The target is a Streptomyces protein of the SsgA family, whose members regulate sporulation and cell division. The site of interest spans helices, strands and loops, mixing acidic side chains with hydrophobic patches.

Target sequence: MRSLSLTIHTIPEPKIRVPLKAEFHYAVADPLTVLVELRASPSDVVSWVISRDLLFDGTTEPSGLGDVRLWPSGSGTRRVMYMKLEAHGTSCLLEMDPEPLEKWLLETFALVHPGTELCDVDWHAVTAGLMSD

Starting nanobody: QVQLVESGGGLVQPGGSLRLSCAASGFTFSRSIMSWVRQAPGEGFEWVSSILRRGLIFDGDSAKGRFTTSRDDAKNTLYLQMSNLQPEDTGVYYCATLRAIDAGLYRYSWGQGTQVTVSS

Structure prediction before any mutation:
Amino acid sequence: MRSLSLTIHTIPEPKIRVPLKAEFHYAVADPLTVLVELRASPSDVVSWVISRDLLFDGTTEPSGLGDVRLWPSGSGTRRVMYMKLEAHGTSCLLEMDPEPLEKWLLETFALVHPGTELCDVDWHAVTAGLMSD
Amino acid sequence: QVQLVESGGGLVQPGGSLRLSCAASGFTFSRSIMSWVRQAPGEGFEWVSSILRRGLIFDGDSAKGRFTTSRDDAKNTLYLQMSNLQPEDTGVYYCATLRAIDAGLYRYSWGQGTQVTVSS
């Protein structure tokens, strides 16, 4: 497992930024996704499973699907990434430095190259269930 | 519906070249990971290469130095330029994509493949 720990900010209102700890976990056994743990306090932890490629795209361009939206803002040393998470009728806006995340994601791509998992998929199960749409 | 249609395969002599194409439809091609995968007769699948958005490319060992993967997002087309082909490159070449359908959920799609035969 490879992990990255960042201090990021939640933005509950336009003029308020509250620090929290974000931990990103990547395991070769689950090569397509990143476990994101958001810790506001020692006992207040929220977990999200987010696509590796959606996170990576979000460091440079608008990205995301469903309950997760990502987009960069600013330039140069003021470049930030926003992440909007929606759950149970509420939403959370996060602001973070995209550069350490982008670098860490590239390390995960070197660990498991995107697409190599296609050779390990049980093709009959995938064809029967996942290609009908 | 997602459709991937490979073309450009054929018979070529050792040392020869081929350019494979994959026409894609039914999804946002420009935001998708696109891959080439091959299967030699009687063998399992071998990953050849992948290309992400912005042109970031990952090559398998068999592709390094001989194959070039590219994409044309305006034409929704994936390419594989193969050079210095050898008999061990013989097989069916598949275009594949791995699409996110939710924040942490993926769907796989494969084409029907195009035959490449390298023989004197």

Residues are numbered sequentially along each chain, not by an antibody scheme. All structures and binding effects described here come from a prediction model, not from laboratory measurements.

## Candidate 1: CDR2 and CDR3 together

The model suggests that Arg54→Lys/Ile101→Thr/Ala103→Val leaves affinity far lower than before. In the starting nanobody, Arg54 of CDR2 rests against target Phe56 and Thr60. In CDR3, Ile101 grazes target Leu65, and Ala103 pairs its backbone with target Ser51. The candidate has no reliable pose, so the cause is unclear, and the starting nanobody remains the working design.

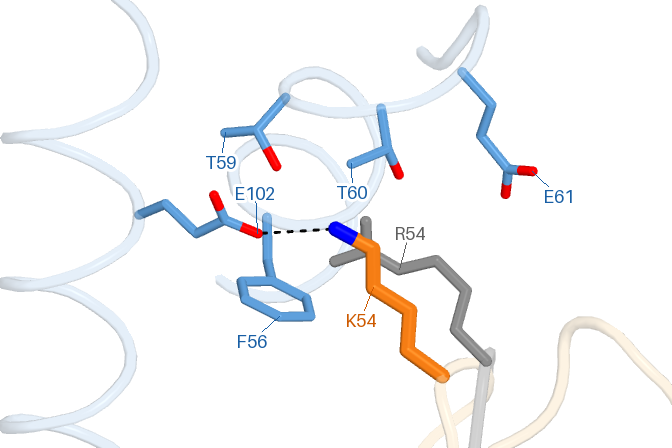
Arg54→Lys near target Phe56, Thr60 and Glu61, with the old side chain gray, the new one orange and target residues blue. Only one of the repeated predictions is pictured each time, with dashes for its possible hydrogen bonds; the text counts only contacts that most of the models share.

## Candidate 2: a larger ring at 106

Grafting Tyr106→Trp onto the working design loosens its predicted grip. This CDR3 tyrosine hydrogen-bonds to target Ser51, Asp53 and the Leu32 backbone. Tryptophan is bulkier and lacks the hydroxyl, which may upset that network, though the model cannot place this candidate with confidence.

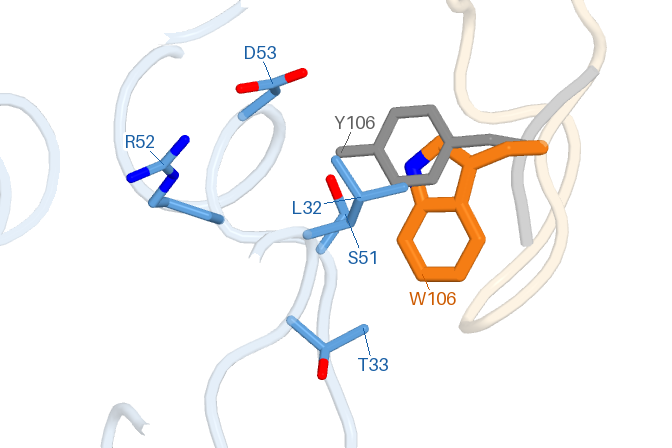
Tyr106→Trp beside target Leu32, Ser51 and Asp53.

## Candidate 3: leucine at 100

With Ala100→Leu in CDR3, modelled binding holds about steady. Alanine touches target Leu54, while leucine also reaches Ser51 and Leu65. The extra contact brings no clear benefit here, and the working design keeps alanine.

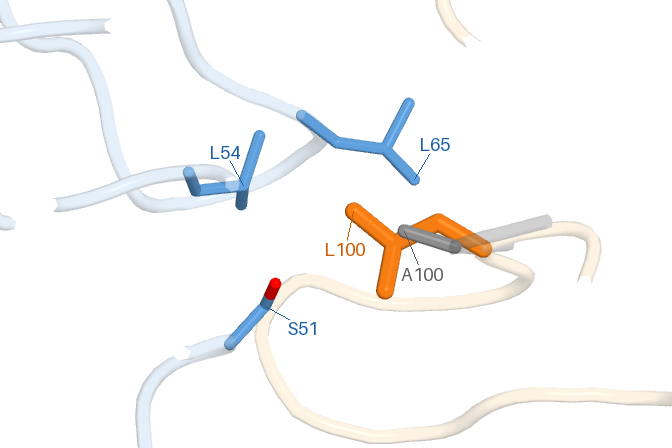
Ala100→Leu among target Ser51, Leu54 and Leu65.

## Candidate 4: a different CDR2

The model suggests that Leu52→Gly/Arg53→Phe/Phe58→Asn lowers affinity. Binder Leu52 and Phe58 cover target Phe109 and Pro114, while Arg53 forms salt bridges with target Asp57 and Glu61. Removing both hydrophobic bulk and positive charge plausibly hurts, but no dependable pose shows how. The mutations are dropped.

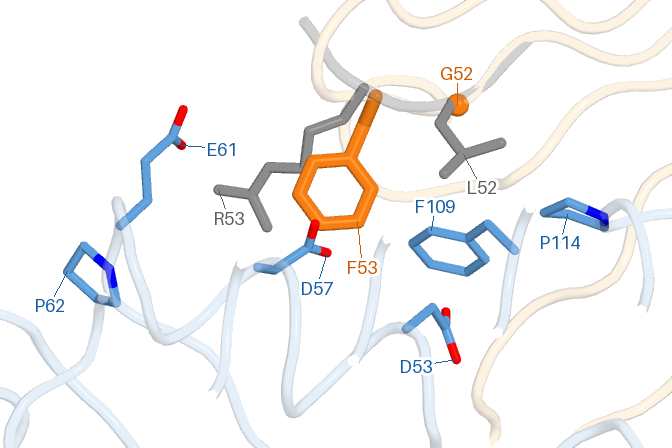
Arg53→Phe/Leu52→Gly, laid onto the earlier pose, near target Asp57, Glu61, Phe109 and Pro114.

## Candidate 5: small polar residues in CDR3

Adding Asp102→Asn/Tyr106→Thr/Arg107→Ser weakens the predicted hold, so the working design stands. Binder Asp102 only brushes the target, but Tyr106 has its hydrogen bonds and Arg107 a salt bridge to target Asp133. The shorter replacements probably cannot supply these, although their placement is uncertain.

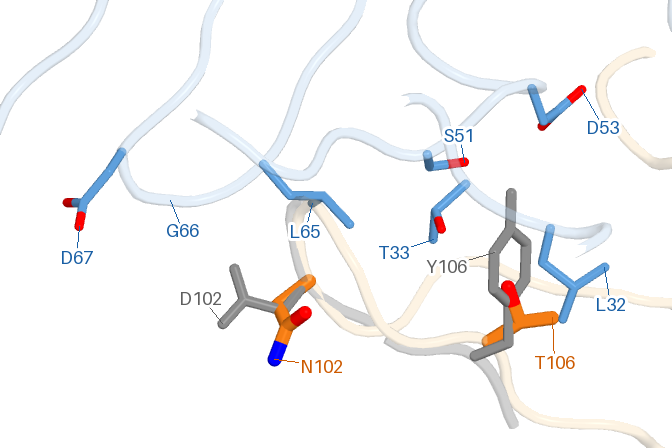
Tyr106→Thr/Asp102→Asn near target Leu32, Ser51, Asp53 and Leu65.

## Candidate 6: more bulk in CDR3

With Ala100→Leu/Ala103→Asn/Gly104→Ser, predicted binding rises, and this becomes the working design. Leu100 again reaches target Ser51, Leu54 and Leu65. Asn103 keeps the backbone pairing with target Ser51 and adds hydrogen bonds to the Val49 and Asp67 backbones. Ser104 settles against target Val49 and Ile50, where glycine made only glancing contact. Since Leu100 alone changes little, the gain probably needs one or both of its companions.

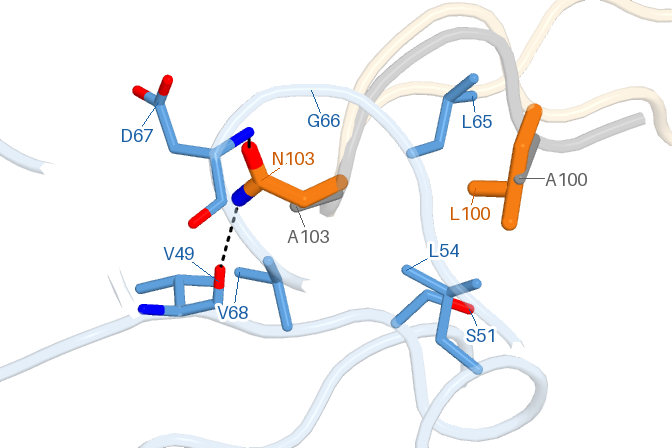
Ala103→Asn/Ala100→Leu among target Val49, Ser51, Leu54, Leu65 and Asp67.

## Candidate 7: tyrosine at 103

The model suggests that Asn103→Tyr leaves affinity higher than before. Tyrosine gives up asparagine's side-chain hydrogen bonds but retains the backbone pairing, and it lies across target Trp48, Val49, Ile50, Asp67 and Val68. A broad ring seems to suit this largely hydrophobic strand surface, and it is carried forward.

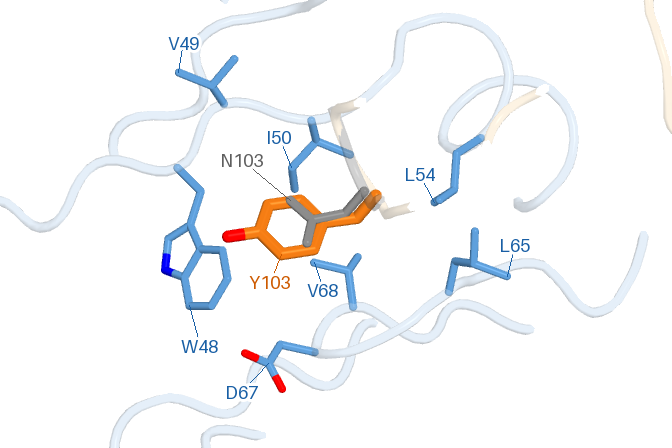
Asn103→Tyr beside target Trp48, Val49, Ile50, Asp67 and Val68.

## Candidate 8: positions 33 and 52

Grafting Ile33→Thr/Leu52→Met onto the working design improves its computed grip, and both mutations stay. In CDR1, Ile33 touched target Asp53 and Pro114, whereas threonine just skims Pro114. In CDR2, Met52 preserves leucine's contacts with target Phe109 and Pro114 and extends to Phe56. Its flexible chain may fit those aromatic rings better, but neither mutation is tested alone.

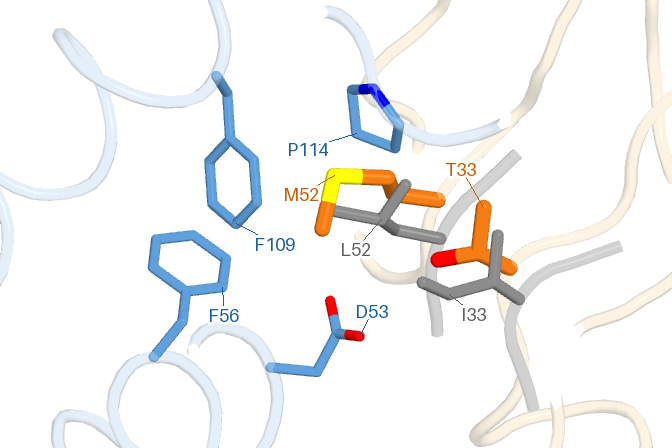
Leu52→Met/Ile33→Thr near target Asp53, Phe56, Phe109 and Pro114.

## Candidate 9: asparagine at 103

With Tyr103→Asn, binding drops in the model. Asparagine holds on to target Ser51 and Val68 but loses the ring's packing against Trp48, Val49, Ile50 and Asp67. That supports the idea that covering this surface matters, and tyrosine stays.

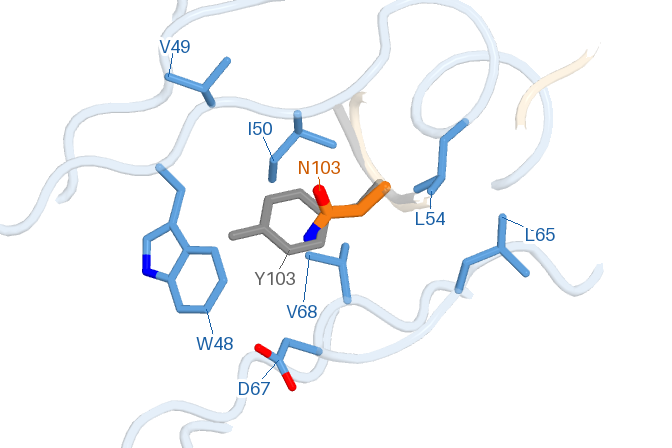
Tyr103→Asn near target Trp48, Ile50 and Val68.

## Candidate 10: tryptophan in a new setting

The model suggests that Tyr106→Trp lowers affinity in this background too. This time there is a pose to inspect: tryptophan touches target Leu32 but makes none of tyrosine's hydrogen bonds. Some framework contacts with target Gly115, Leu118 and Cys119 also disappear. Ring size apparently cannot replace the polar fit, so Tyr106 is retained.

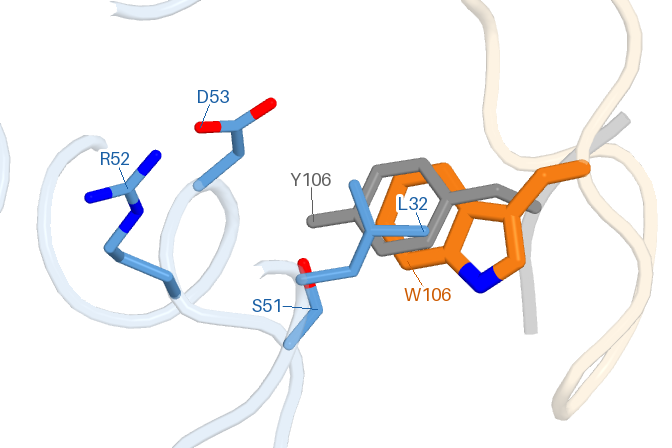
Tyr106→Trp with target Leu32, Ser51, Arg52 and Asp53.

## Candidate 11: methionine at 103

Putting Tyr103→Met into the working design loosens its predicted grip, and the mutation is set aside. Methionine contacts target Leu65 and Val68, leaving the Trp48 surface and losing the backbone bond to Ser51. Hydrophobicity alone seems insufficient here, and the flat ring may help seat the loop.

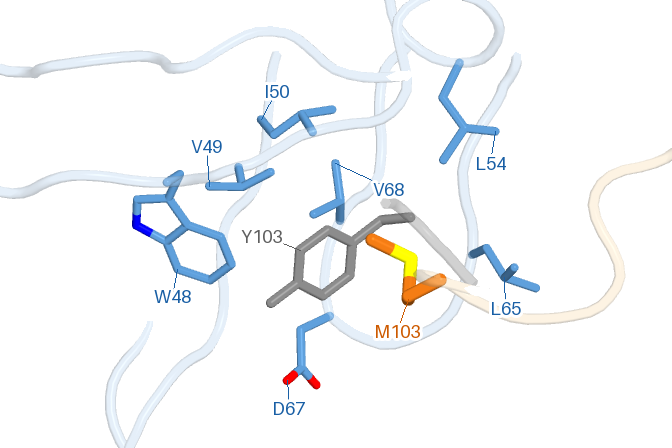
Tyr103→Met among target Trp48, Ile50, Leu65 and Val68.

## Candidate 12: leucine at 108

With Tyr108→Leu, computed binding rises, and leucine joins the working design. Tyrosine at this CDR3 position leans on target Leu118 and Val121, while leucine sits against Val121 and Val126. A compact aliphatic side chain may nest between the valines more comfortably than a ring with a polar tip.

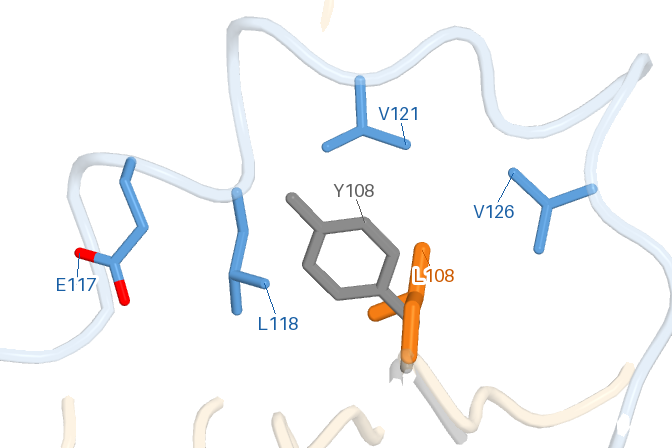
Tyr108→Leu beside target Leu118, Val121 and Val126.

## Candidate 13: the middle of CDR3

The model suggests that Asp102→Glu/Tyr103→Leu/Ser104→Gly leaves affinity far lower. Binder position 102 remains peripheral. Leu103 merely grazes target Leu65, without tyrosine's packing or backbone bond, and Gly104 loses serine's contact with target Val49. This stretch appears to disengage from the target strand, though the blame cannot be apportioned. None of the mutations is kept.

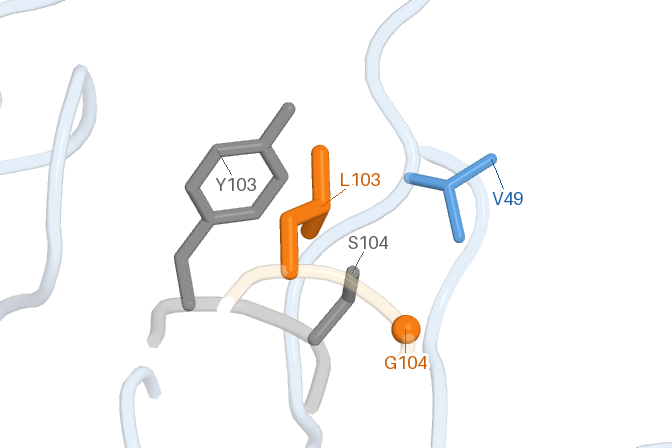
Tyr103→Leu/Ser104→Gly near target Val49, with the old binder laid onto the new pose.

## Candidate 14: positions 102, 106 and 107

Grafting Asp102→Tyr/Tyr106→Gln/Arg107→His onto the working design greatly loosens its modelled grip. Tyr102 gains a hydrogen bond to target Asp67, and His107 meets target Met131, whereas Arg107 now has no stable partner. Gln106, however, makes only faint contacts in place of tyrosine's hydrogen bonds. That loss probably outweighs the gains, and the candidate is discarded.

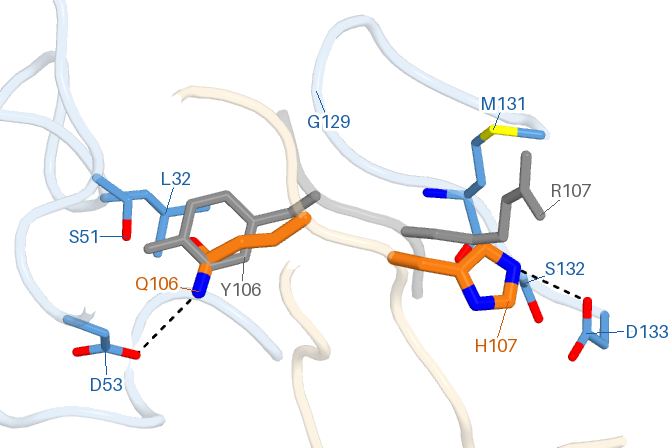
Tyr106→Gln/Arg107→His near target Leu32, Ser51, Asp53 and Met131.

## Candidate 15: the start of CDR3

With Leu98→Gln/Leu100→Gly, predicted binding falls steeply, so both leucines stay. Leu98 lies against target Leu32, Glu117 and Leu118, while glutamine leaves Leu32 and hydrogen-bonds to Glu117 and the Leu118 backbone. Gly100 loses all of leucine's packing. The pose shifts, and binder Tyr103 moves off target Trp48, suggesting that one or both leucines help position the loop.

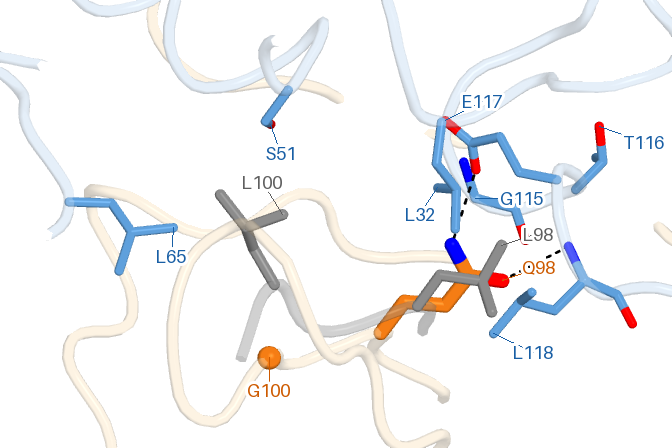
Leu98→Gln/Leu100→Gly among target Leu32, Ser51, Leu65, Glu117 and Leu118.

## What this target wants

The best design overall is candidate 12, predicted to bind far better than the starting nanobody, with a confidently modelled interface. It carries Ile33→Thr/Leu52→Met/Ala100→Leu/Ala103→Tyr/Gly104→Ser/Tyr108→Leu.

Final sequence: QVQLVESGGGLVQPGGSLRLSCAASGFTFSRSTMSWVRQAPGEGFEWVSSIMRRGLIFDGDSAKGRFTTSRDDAKNTLYLQMSNLQPEDTGVYYCATLRLIDYSLYRLSWGQGTQVTVSS

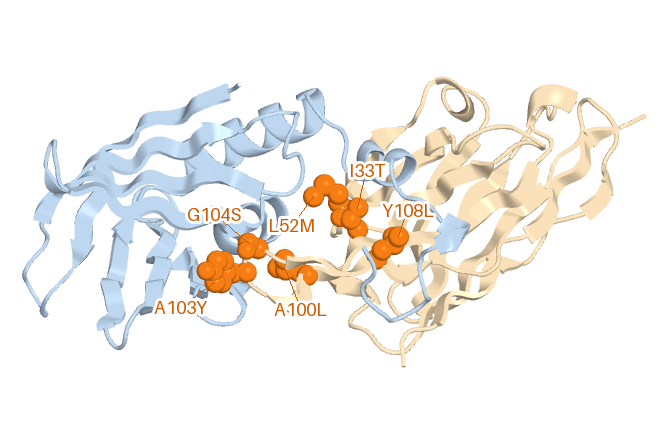
The final complex, with the target pale blue, the binder pale orange and the mutated side chains as orange spheres.

The predictions most clearly favor CDR3 tyrosines with different jobs. Tyr103 covers the target strand around Trp48 while pairing its backbone with Ser51, and Tyr106 hydrogen-bonds to target Ser51, Asp53 and the Leu32 backbone. At binder position 108, facing target Val121 and Val126, leucine is preferred to tyrosine.

Evidence from combined mutations is less specific. It favors leucines at binder positions 98 and 100, serine at 104, hydrophobic Met52 and Phe58 over target Phe109 and Pro114, and a positive Arg53 opposite target Asp57 and Glu61. Framework Val37, Phe45, Trp47 and Trp110 cover the target between His113 and Val126, but are never varied.

The predictions argue against asparagine or methionine in place of Tyr103, and against tryptophan at 106. They also disfavor combinations that replace either tyrosine or strip hydrophobic bulk from CDR2 or the start of CDR3, even when new hydrogen bonds appear in exchange.